# Redesigning a minibinder for a MoaF-like protein

The target was a MoaF-like domain-containing protein from Pseudomonadota.

Target sequence: MNTNSTPQKPLFAGRSFRVDYDGLSAHNIYSEDGESIHYAIVAGPYAGATGEARCAWQEISEGVYAISWQEADGATVVHVDDFVRGRSMAFFTAADKAFYRMQGPLTALADPSATQR

Starting binder: SKKRKRKPQKISFSRVSPVVKVREALIKTYAEAGSDEEFSKIAKEELLLLMKEGFSKDELEYLFDVRVDVNAGDPELVKIFDLILDALDEIN

Backbone model:
Amino acid sequence: MNTNSTPQKPLFAGRSFRVDYDGLSAHNIYSEDGESIHYAIVAGPYAGATGEARCAWQEISEGVYAISWQEADGATVVHVDDFVRGRSMAFFTAADKAFYRMQGPLTALADPSATQR
Amino acid sequence: SKKRKRKPQKISFSRVSPVVKVREALIKTYAEAGSDEEFSKIAKEELLLLMKEGFSKDELEYLFDVRVDVNAGDPELVKIFDLILDALDEIN
Repeated sequence: MNTNSTPQKPLFAGRSFRVDYDGLSAHNIYSEDGESIHYAIVAGPYAGATGEARCAWQEISEGVYAISWQEADGATVVHVDDFVRGRSMAFFTAADKAFYRMQGPLTALADPSATQR
Repeated sequence: SKKRKRKPQKISFSRVSPVVKVREALIKTYAEAGSDEEFSKIAKEELLLLMKEGFSKDELEYLFDVRVDVNAGDPELVKIFDLILDALDEIN
């Protein structure tokens, strides 16, 4: 599914970010074309979890993106990420249908190389 | 507690979820157990049930060792997770 709304790369392409939600922090690493994500959960009950997926995005206002993906087990994730104000919202439906709504700071990472060691 | 040699594991968010549920239940059980020995027996039984669900010993060791790391500032939780890891070591 290739529903990305612009021909240009999104501003998050090739970059890495930390999100800090209440009870969960993660590092999100986006591919150079912005069409895939690798994540690592680094704090909270799910710390140690990692995954990767192809993602789709749409810029909904300047610097604010809806970013979504489906995990191999069928779980779905939608972010609304405001890269201008540094805030993220996430809507996650797990494979067992548990539903999570999370929000918090979104911070650019300078170097993602150590996130998965 | 003594740091264990960790084998990195690739475990998705959804695969972690059953372990989170067992972990939270064991924390509550520790508060009610009459001894560390009684707790360790209960923990071993729960770990065996997770293994029946398809978790490997390596996956469980990784996930509980991560708990020791992220809770390093809470000695009571570190003790609980070390007891769980010790119980896991006794399986087979």

All structures and outcomes here were computed rather than measured, and real binding may differ.

Candidate 1. With Val16Tyr and Arg67Trp, predicted binding suffered badly. In the starting binder, Val16 on helix 1 rested against the target's Tyr46 and Ala49, while Arg67 on helix 3 hydrogen-bonded to the backbone of target Gly44. The candidate could not be placed reliably on the target. Two large rings may have been too much for this patch, though neither could be blamed alone. The starting design remained the parent, the best design so far.

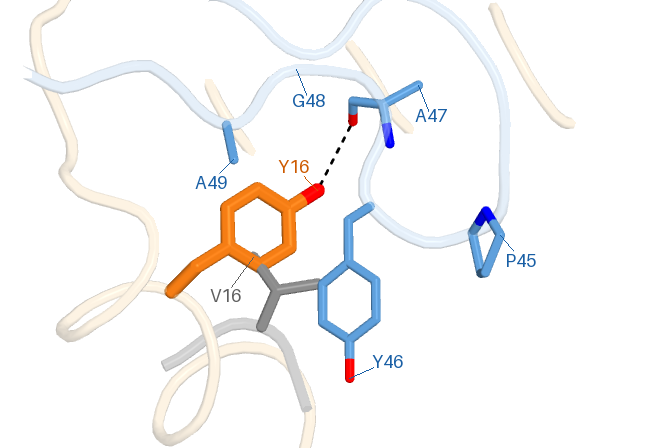
Val16Tyr beside target residues Pro45 to Ala49, with the old side chain in gray, the new one in orange and the target in blue. Only one of the repeated predictions is pictured each time, with dashes for its possible hydrogen bonds; only those that persist from model to model count as bonds in the text.

Candidate 2. The binder with Ser17Ala was a stronger predicted hit than the parent. Ser17, on helix 1, had grazed the target's Tyr46 and Asp96, and alanine kept only the light contact with Tyr46. Alanine favors helices and has no hydroxyl needing a partner, either of which may have helped. The replacement was carried forward.

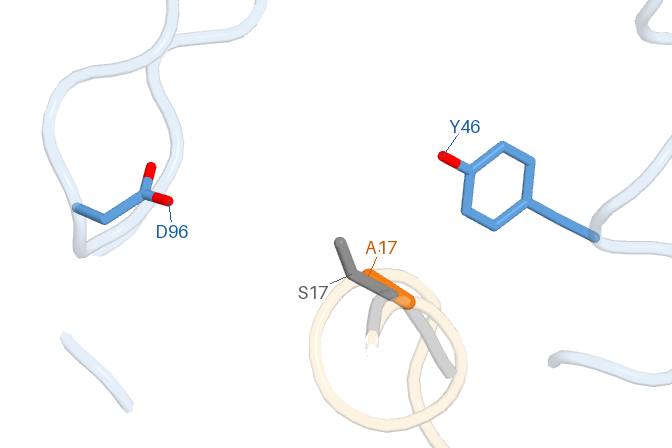
Ser17Ala with target residues Tyr46 and Asp96.

Candidate 3. Val16Ile weakened predicted binding to the target. Both side chains lay against the target's Tyr46 and Ala49, so the contacts did not explain the loss. Possibly the space fitted valine too closely to welcome an extra carbon. The parent kept Val16.

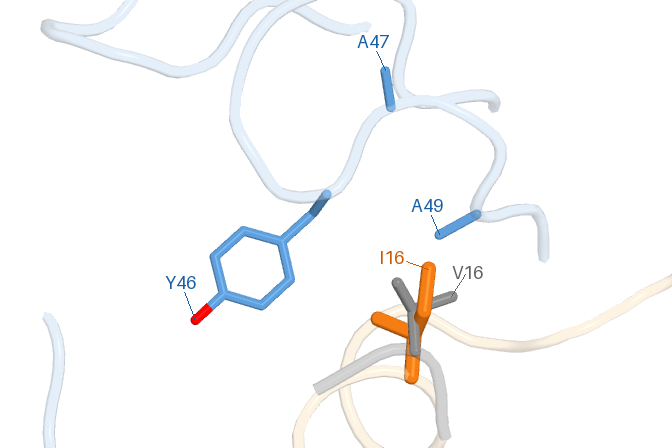
Val16Ile with target residues Tyr46, Ala47 and Ala49.

Candidate 4. With Ile11Phe, modelled binding suffered sharply. Ile11, in the loop before helix 1, had formed a backbone-to-backbone hydrogen bond with target Thr50, and no dependable bound arrangement emerged after the replacement. Phenylalanine offers the same backbone groups, so its ring may have kept the loop from lying along the target's strand. Ile11 stayed.

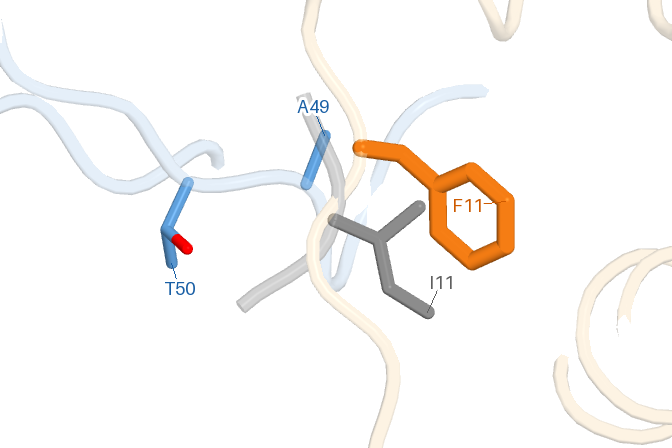
Ile11Phe with target residues Ala49 and Thr50.

Candidate 5. The binder with Phe13Leu was predicted to be a hit comparable to the parent. Phe13, on helix 1, had nestled among the target's Leu24, Ile41, Tyr46 and Phe92, with a backbone hydrogen bond to target Tyr39. Leucine kept Tyr46 and Phe92, gave up the rest and picked up Ala49. This hydrophobic patch apparently accepted an aliphatic side chain too, but with no clear gain the parent was unchanged.

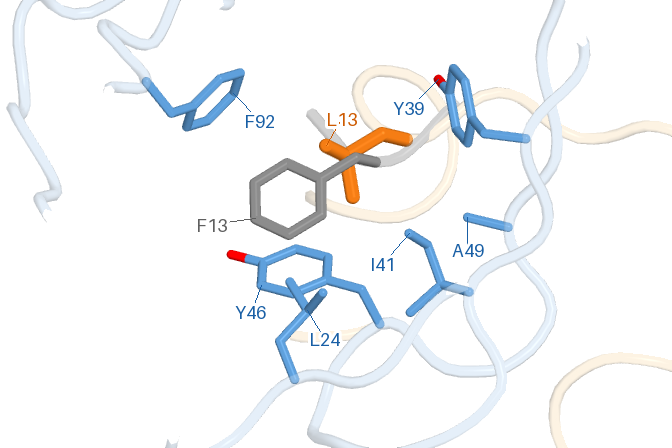
Phe13Leu among target residues Leu24, Tyr39, Ile41, Tyr46, Ala49 and Phe92.

Candidate 6. Phe13Tyr and Arg67Lys together weakened computed binding. Tyrosine kept the ring's hydrophobic partners and added target Tyr100, but the backbone hydrogen bond to target Tyr39 disappeared. In this parent, Arg67 bonded to the target backbone at Gly44 and Pro45, whereas lysine reached only Gly44. A lost bond or a hydroxyl in oily surroundings could have been responsible, and the effects could not be separated. Neither replacement was kept.

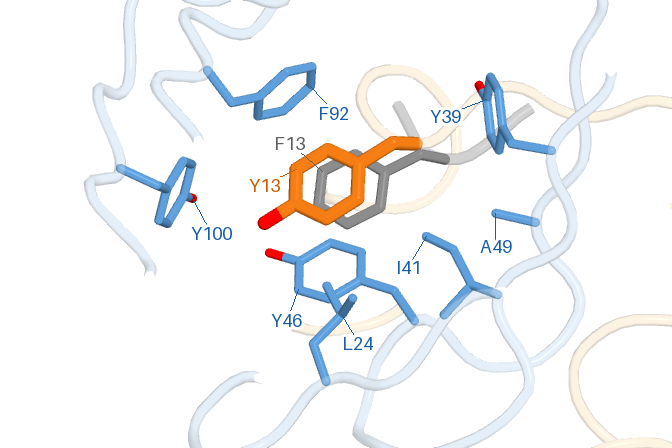
Phe13Tyr among target residues including Leu24, Tyr39, Ile41, Tyr46, Phe92 and Tyr100.

Candidate 7. With Ala33Ile and Arg67Gln, predicted binding improved. Position 33, on helix 1, had no lasting contact with the target before or after. Gln67 preserved the hydrogen bonds to the backbone of target Gly44 and Pro45 and also settled against Pro45, as did the binder's Arg23. The shorter, neutral amide may have allowed a closer fit to this target loop, although Ile33 could have contributed from within the binder. Both replacements entered the parent.

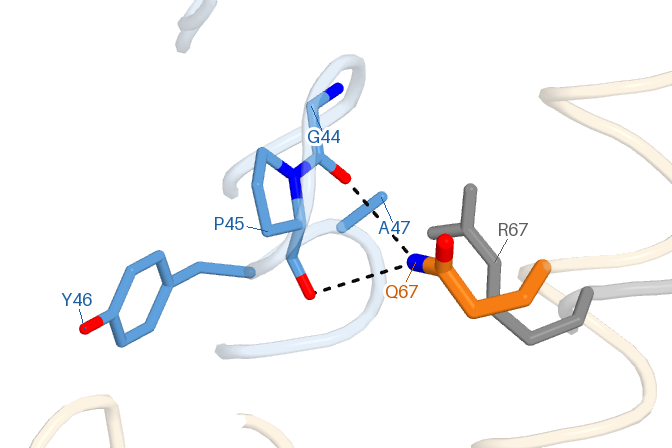
Arg67Gln with target residues Gly44, Pro45, Tyr46 and Ala47.

Candidate 8. The binder with Val70Glu was, in the prediction, about as good a hit as the parent. Val70, on helix 3, had leaned on target Ala47. Glutamate instead met target Ala43 and hydrogen-bonded to the backbone of Gly44. The new contacts seemed to make up for the old one without surpassing it, and Val70 remained.

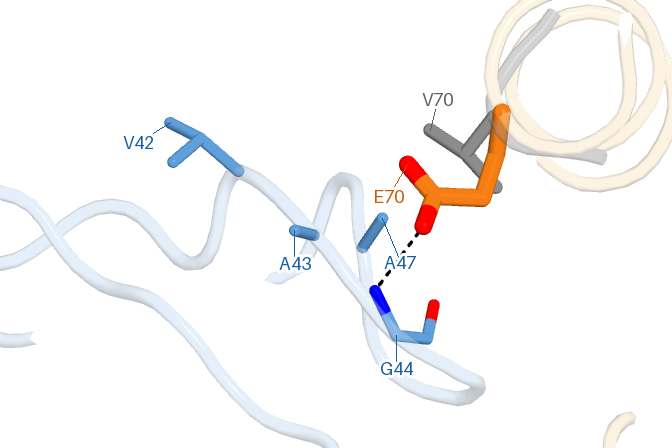
Val70Glu with target residues Val42, Ala43, Gly44 and Ala47.

Candidate 9. Gln67Tyr weakened modelled binding to the target. Glutamine's hydrogen bonds to the backbone of target Gly44 and Pro45 vanished, and tyrosine only brushed Pro45 and Ala47. Its rigid ring probably could not put a polar group where the flexible amide had reached. The parent kept Gln67.

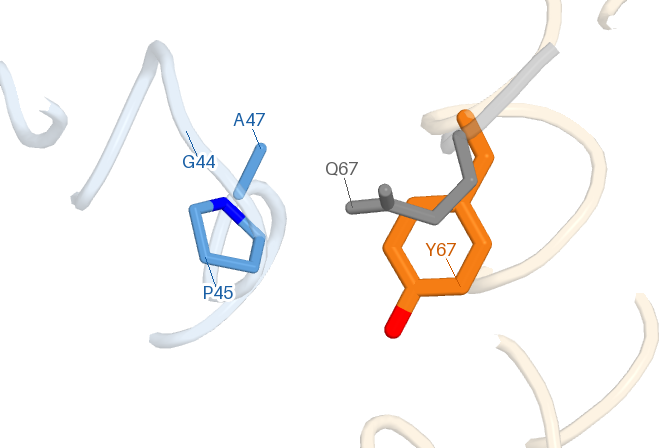
Gln67Tyr with target residues Gly44, Pro45 and Ala47.

Candidate 10. With Ile11Thr and Tyr62His, expected binding fell steeply. Thr11 retained the backbone hydrogen bond to target Thr50. On helix 3, Tyr62 had covered target Gly48 and hydrogen-bonded to its backbone, but the shorter histidine hardly reached it. Glycine leaves its backbone open to a flat ring, so losing that fit was a plausible cause, though a cost from threonine could not be excluded. Both replacements were dropped.

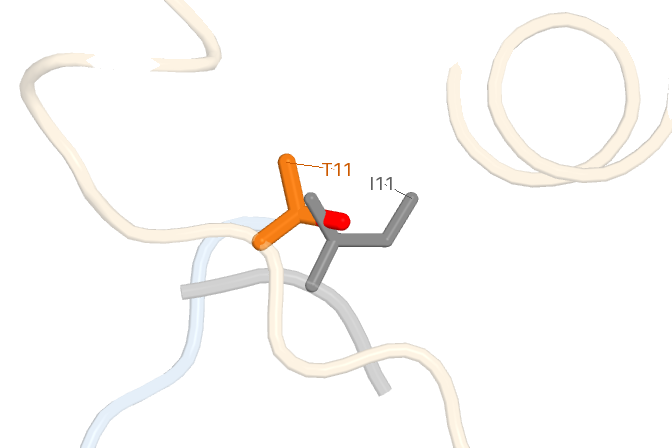
Ile11Thr, with no target residue near enough to be drawn.

Candidate 11. The binder with Val20Met was a much weaker predicted hit than the parent. At this helix 1 position, both residues sat against the target's Pro45 and Tyr46, but with methionine the binder's Arg23 lost its hydrogen bond to the Pro45 backbone. The longer side chain may have disturbed how the helix met the loop. Val20 was retained.

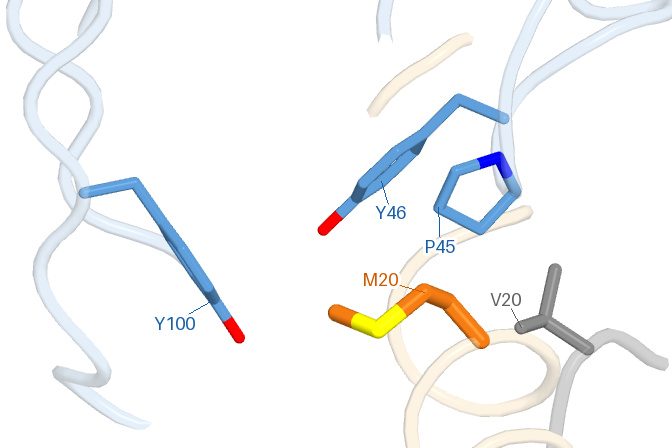
Val20Met with target residues Pro45, Tyr46 and Tyr100.

Candidate 12. Val70Ser weakened predicted binding. Valine's contact with target Ala47 dwindled to glancing contacts with Val42 and Ala47. Since glutamate had been tolerated here, polarity alone was an unlikely cause. More probably, serine was too short to replace the packing it gave up. The parent stayed as it was.

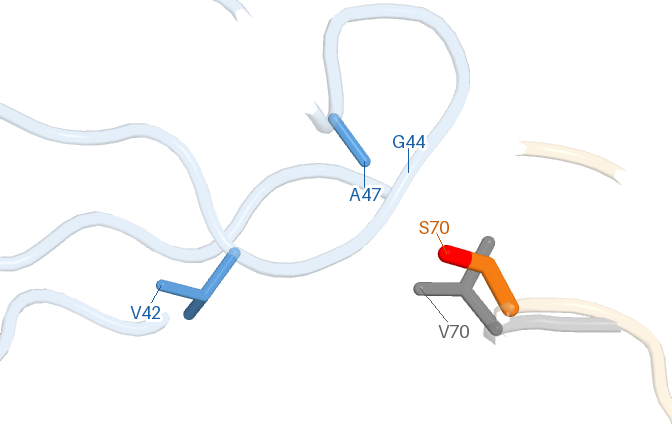
Val70Ser with target residues Val42, Gly44 and Ala47.

Candidate 13. With Arg23Met, computed binding improved. Arg23, on helix 1, had both touched target Pro45 and hydrogen-bonded to its backbone, and methionine kept only the packing. An uncharged, hydrophobic chain may simply have suited the proline ring better. This also suggested that losing the same bond had not been the whole problem with Val20Met. Met23 joined the parent.

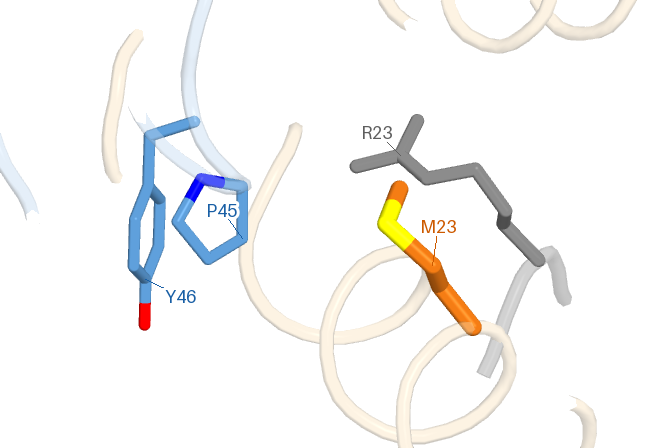
Arg23Met with target residues Pro45 and Tyr46.

Candidate 14. The binder with Gln67Trp was modelled as a far weaker hit than the parent. Tryptophan hydrogen-bonded to the target backbone at Pro45 and Ala47 and lay against Ala47, giving up glutamine's bond to Gly44 and its close fit with Pro45. As with tyrosine, a bulky ring seemed a poor match for this stretch of loop, even though this one found hydrogen bonds. Gln67 stayed.

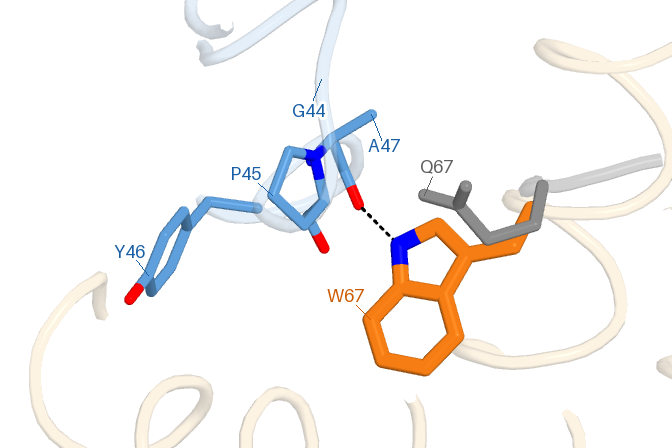
Gln67Trp with target residues Gly44, Pro45, Tyr46 and Ala47.

Candidate 15. Val20Phe and Leu63Met together greatly weakened predicted binding. Val20 had pressed on the target's Pro45 and Tyr46, while Leu63 on helix 3 had only skimmed target Ala47. The new complex was too uncertain for its contacts to be read. Crowding at position 20 would agree with the Val20Met result, but Leu63Met was not tested separately. Neither was carried forward.

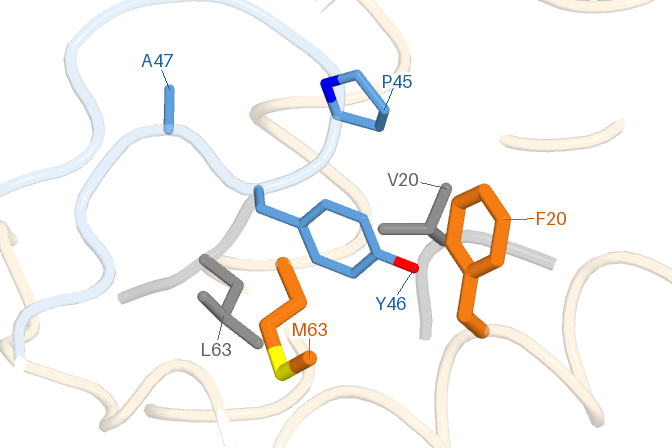
Val20Phe and Leu63Met with target residues Pro45, Tyr46 and Ala47.

Candidate 16. With Val16Trp, expected binding suffered heavily. Tryptophan kept valine's contacts with the target's Tyr46 and Ala49, and added packing and a backbone hydrogen bond at target Pro45. Meanwhile, the binder's Phe13 lost a contact it had in the parent with target Tyr100. The added bulk may have shifted helix 1, consistent with the decline in every candidate that enlarged position 16. The parent kept valine.

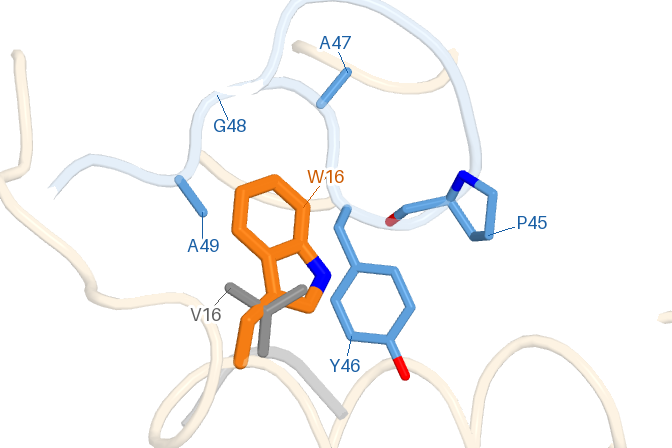
Val16Trp beside target residues Pro45 to Ala49.

Candidate 17. The binder with Pro18Gln was a stronger predicted hit than the parent. Neither residue made a persistent contact with the target, but the binder's neighboring Ala17 now sat firmly against target Tyr46. Proline lacks a backbone amide hydrogen and can distort a helix, so replacing it may have let helix 1 seat more closely. The replacement was kept.

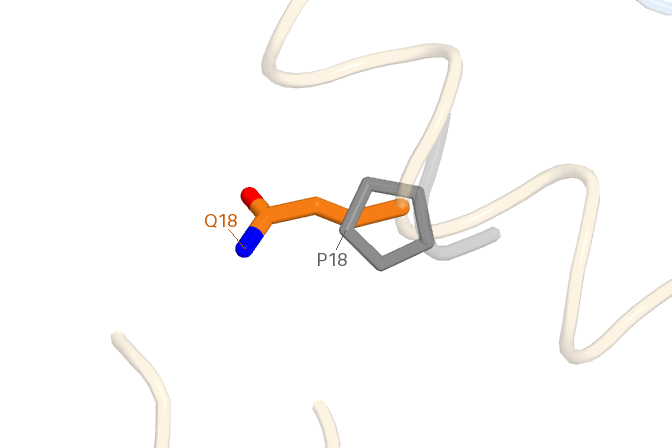
Pro18Gln, with no target residue close enough to appear.

Candidate 17 was the best design overall, carrying Ser17Ala, Pro18Gln, Arg23Met, Ala33Ile and Arg67Gln. Its predicted binding was far better than that of the starting design, and its interface was modelled with confidence.

Final binder: SKKRKRKPQKISFSRVAQVVKVMEALIKTYAEIGSDEEFSKIAKEELLLLMKEGFSKDELEYLFDVQVDVNAGDPELVKIFDLILDALDEIN

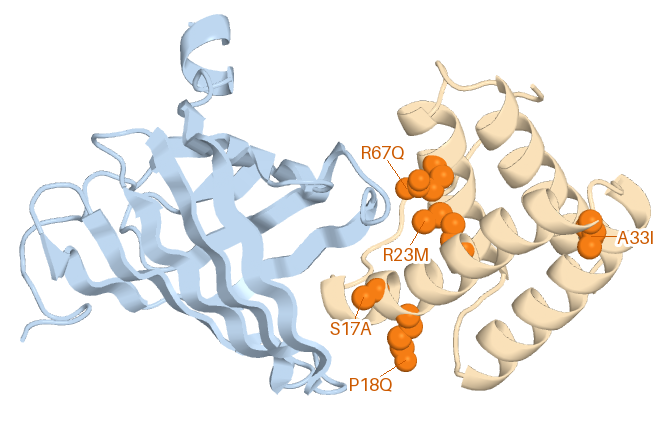
The whole final complex, with the target in pale blue, the binder in pale orange and the side chains that differ from the start as orange spheres.

The predictions favored a binder that fitted closely around the target's Gly44 to Ala49 segment. On helix 1, that meant small hydrophobic side chains, Val16, Ala17 and Val20, against target Tyr46 and its neighbors, with Met23 on target Pro45 and glutamine preferred to proline at position 18. Binder position 13 suited a larger hydrophobic residue, phenylalanine or about equally leucine, at the patch formed by the target's Leu24, Tyr39, Ile41, Tyr46, Phe92 and Tyr100.

On helix 3, the favored side chains combined packing with hydrogen bonds to the target backbone: Gln67 at Gly44 and Pro45, and probably Tyr62 at Gly48. Position 70 accepted valine or glutamate. Nearer the binder's N-terminus, Ile11 paired its backbone with target Thr50. The final model also showed a salt bridge from Lys10 to target Glu52, and hydrogen bonds from Ser12 to target Asp73 and from Ser14 to the backbone of target Ala95, though those three binder positions were never varied.

The predictions argued against enlarging Val16 or Val20, placing an aromatic ring at position 11 or 67, or shrinking position 70 to serine. Against this target, they tended to favor a close fit over extra contacts gained through bulk.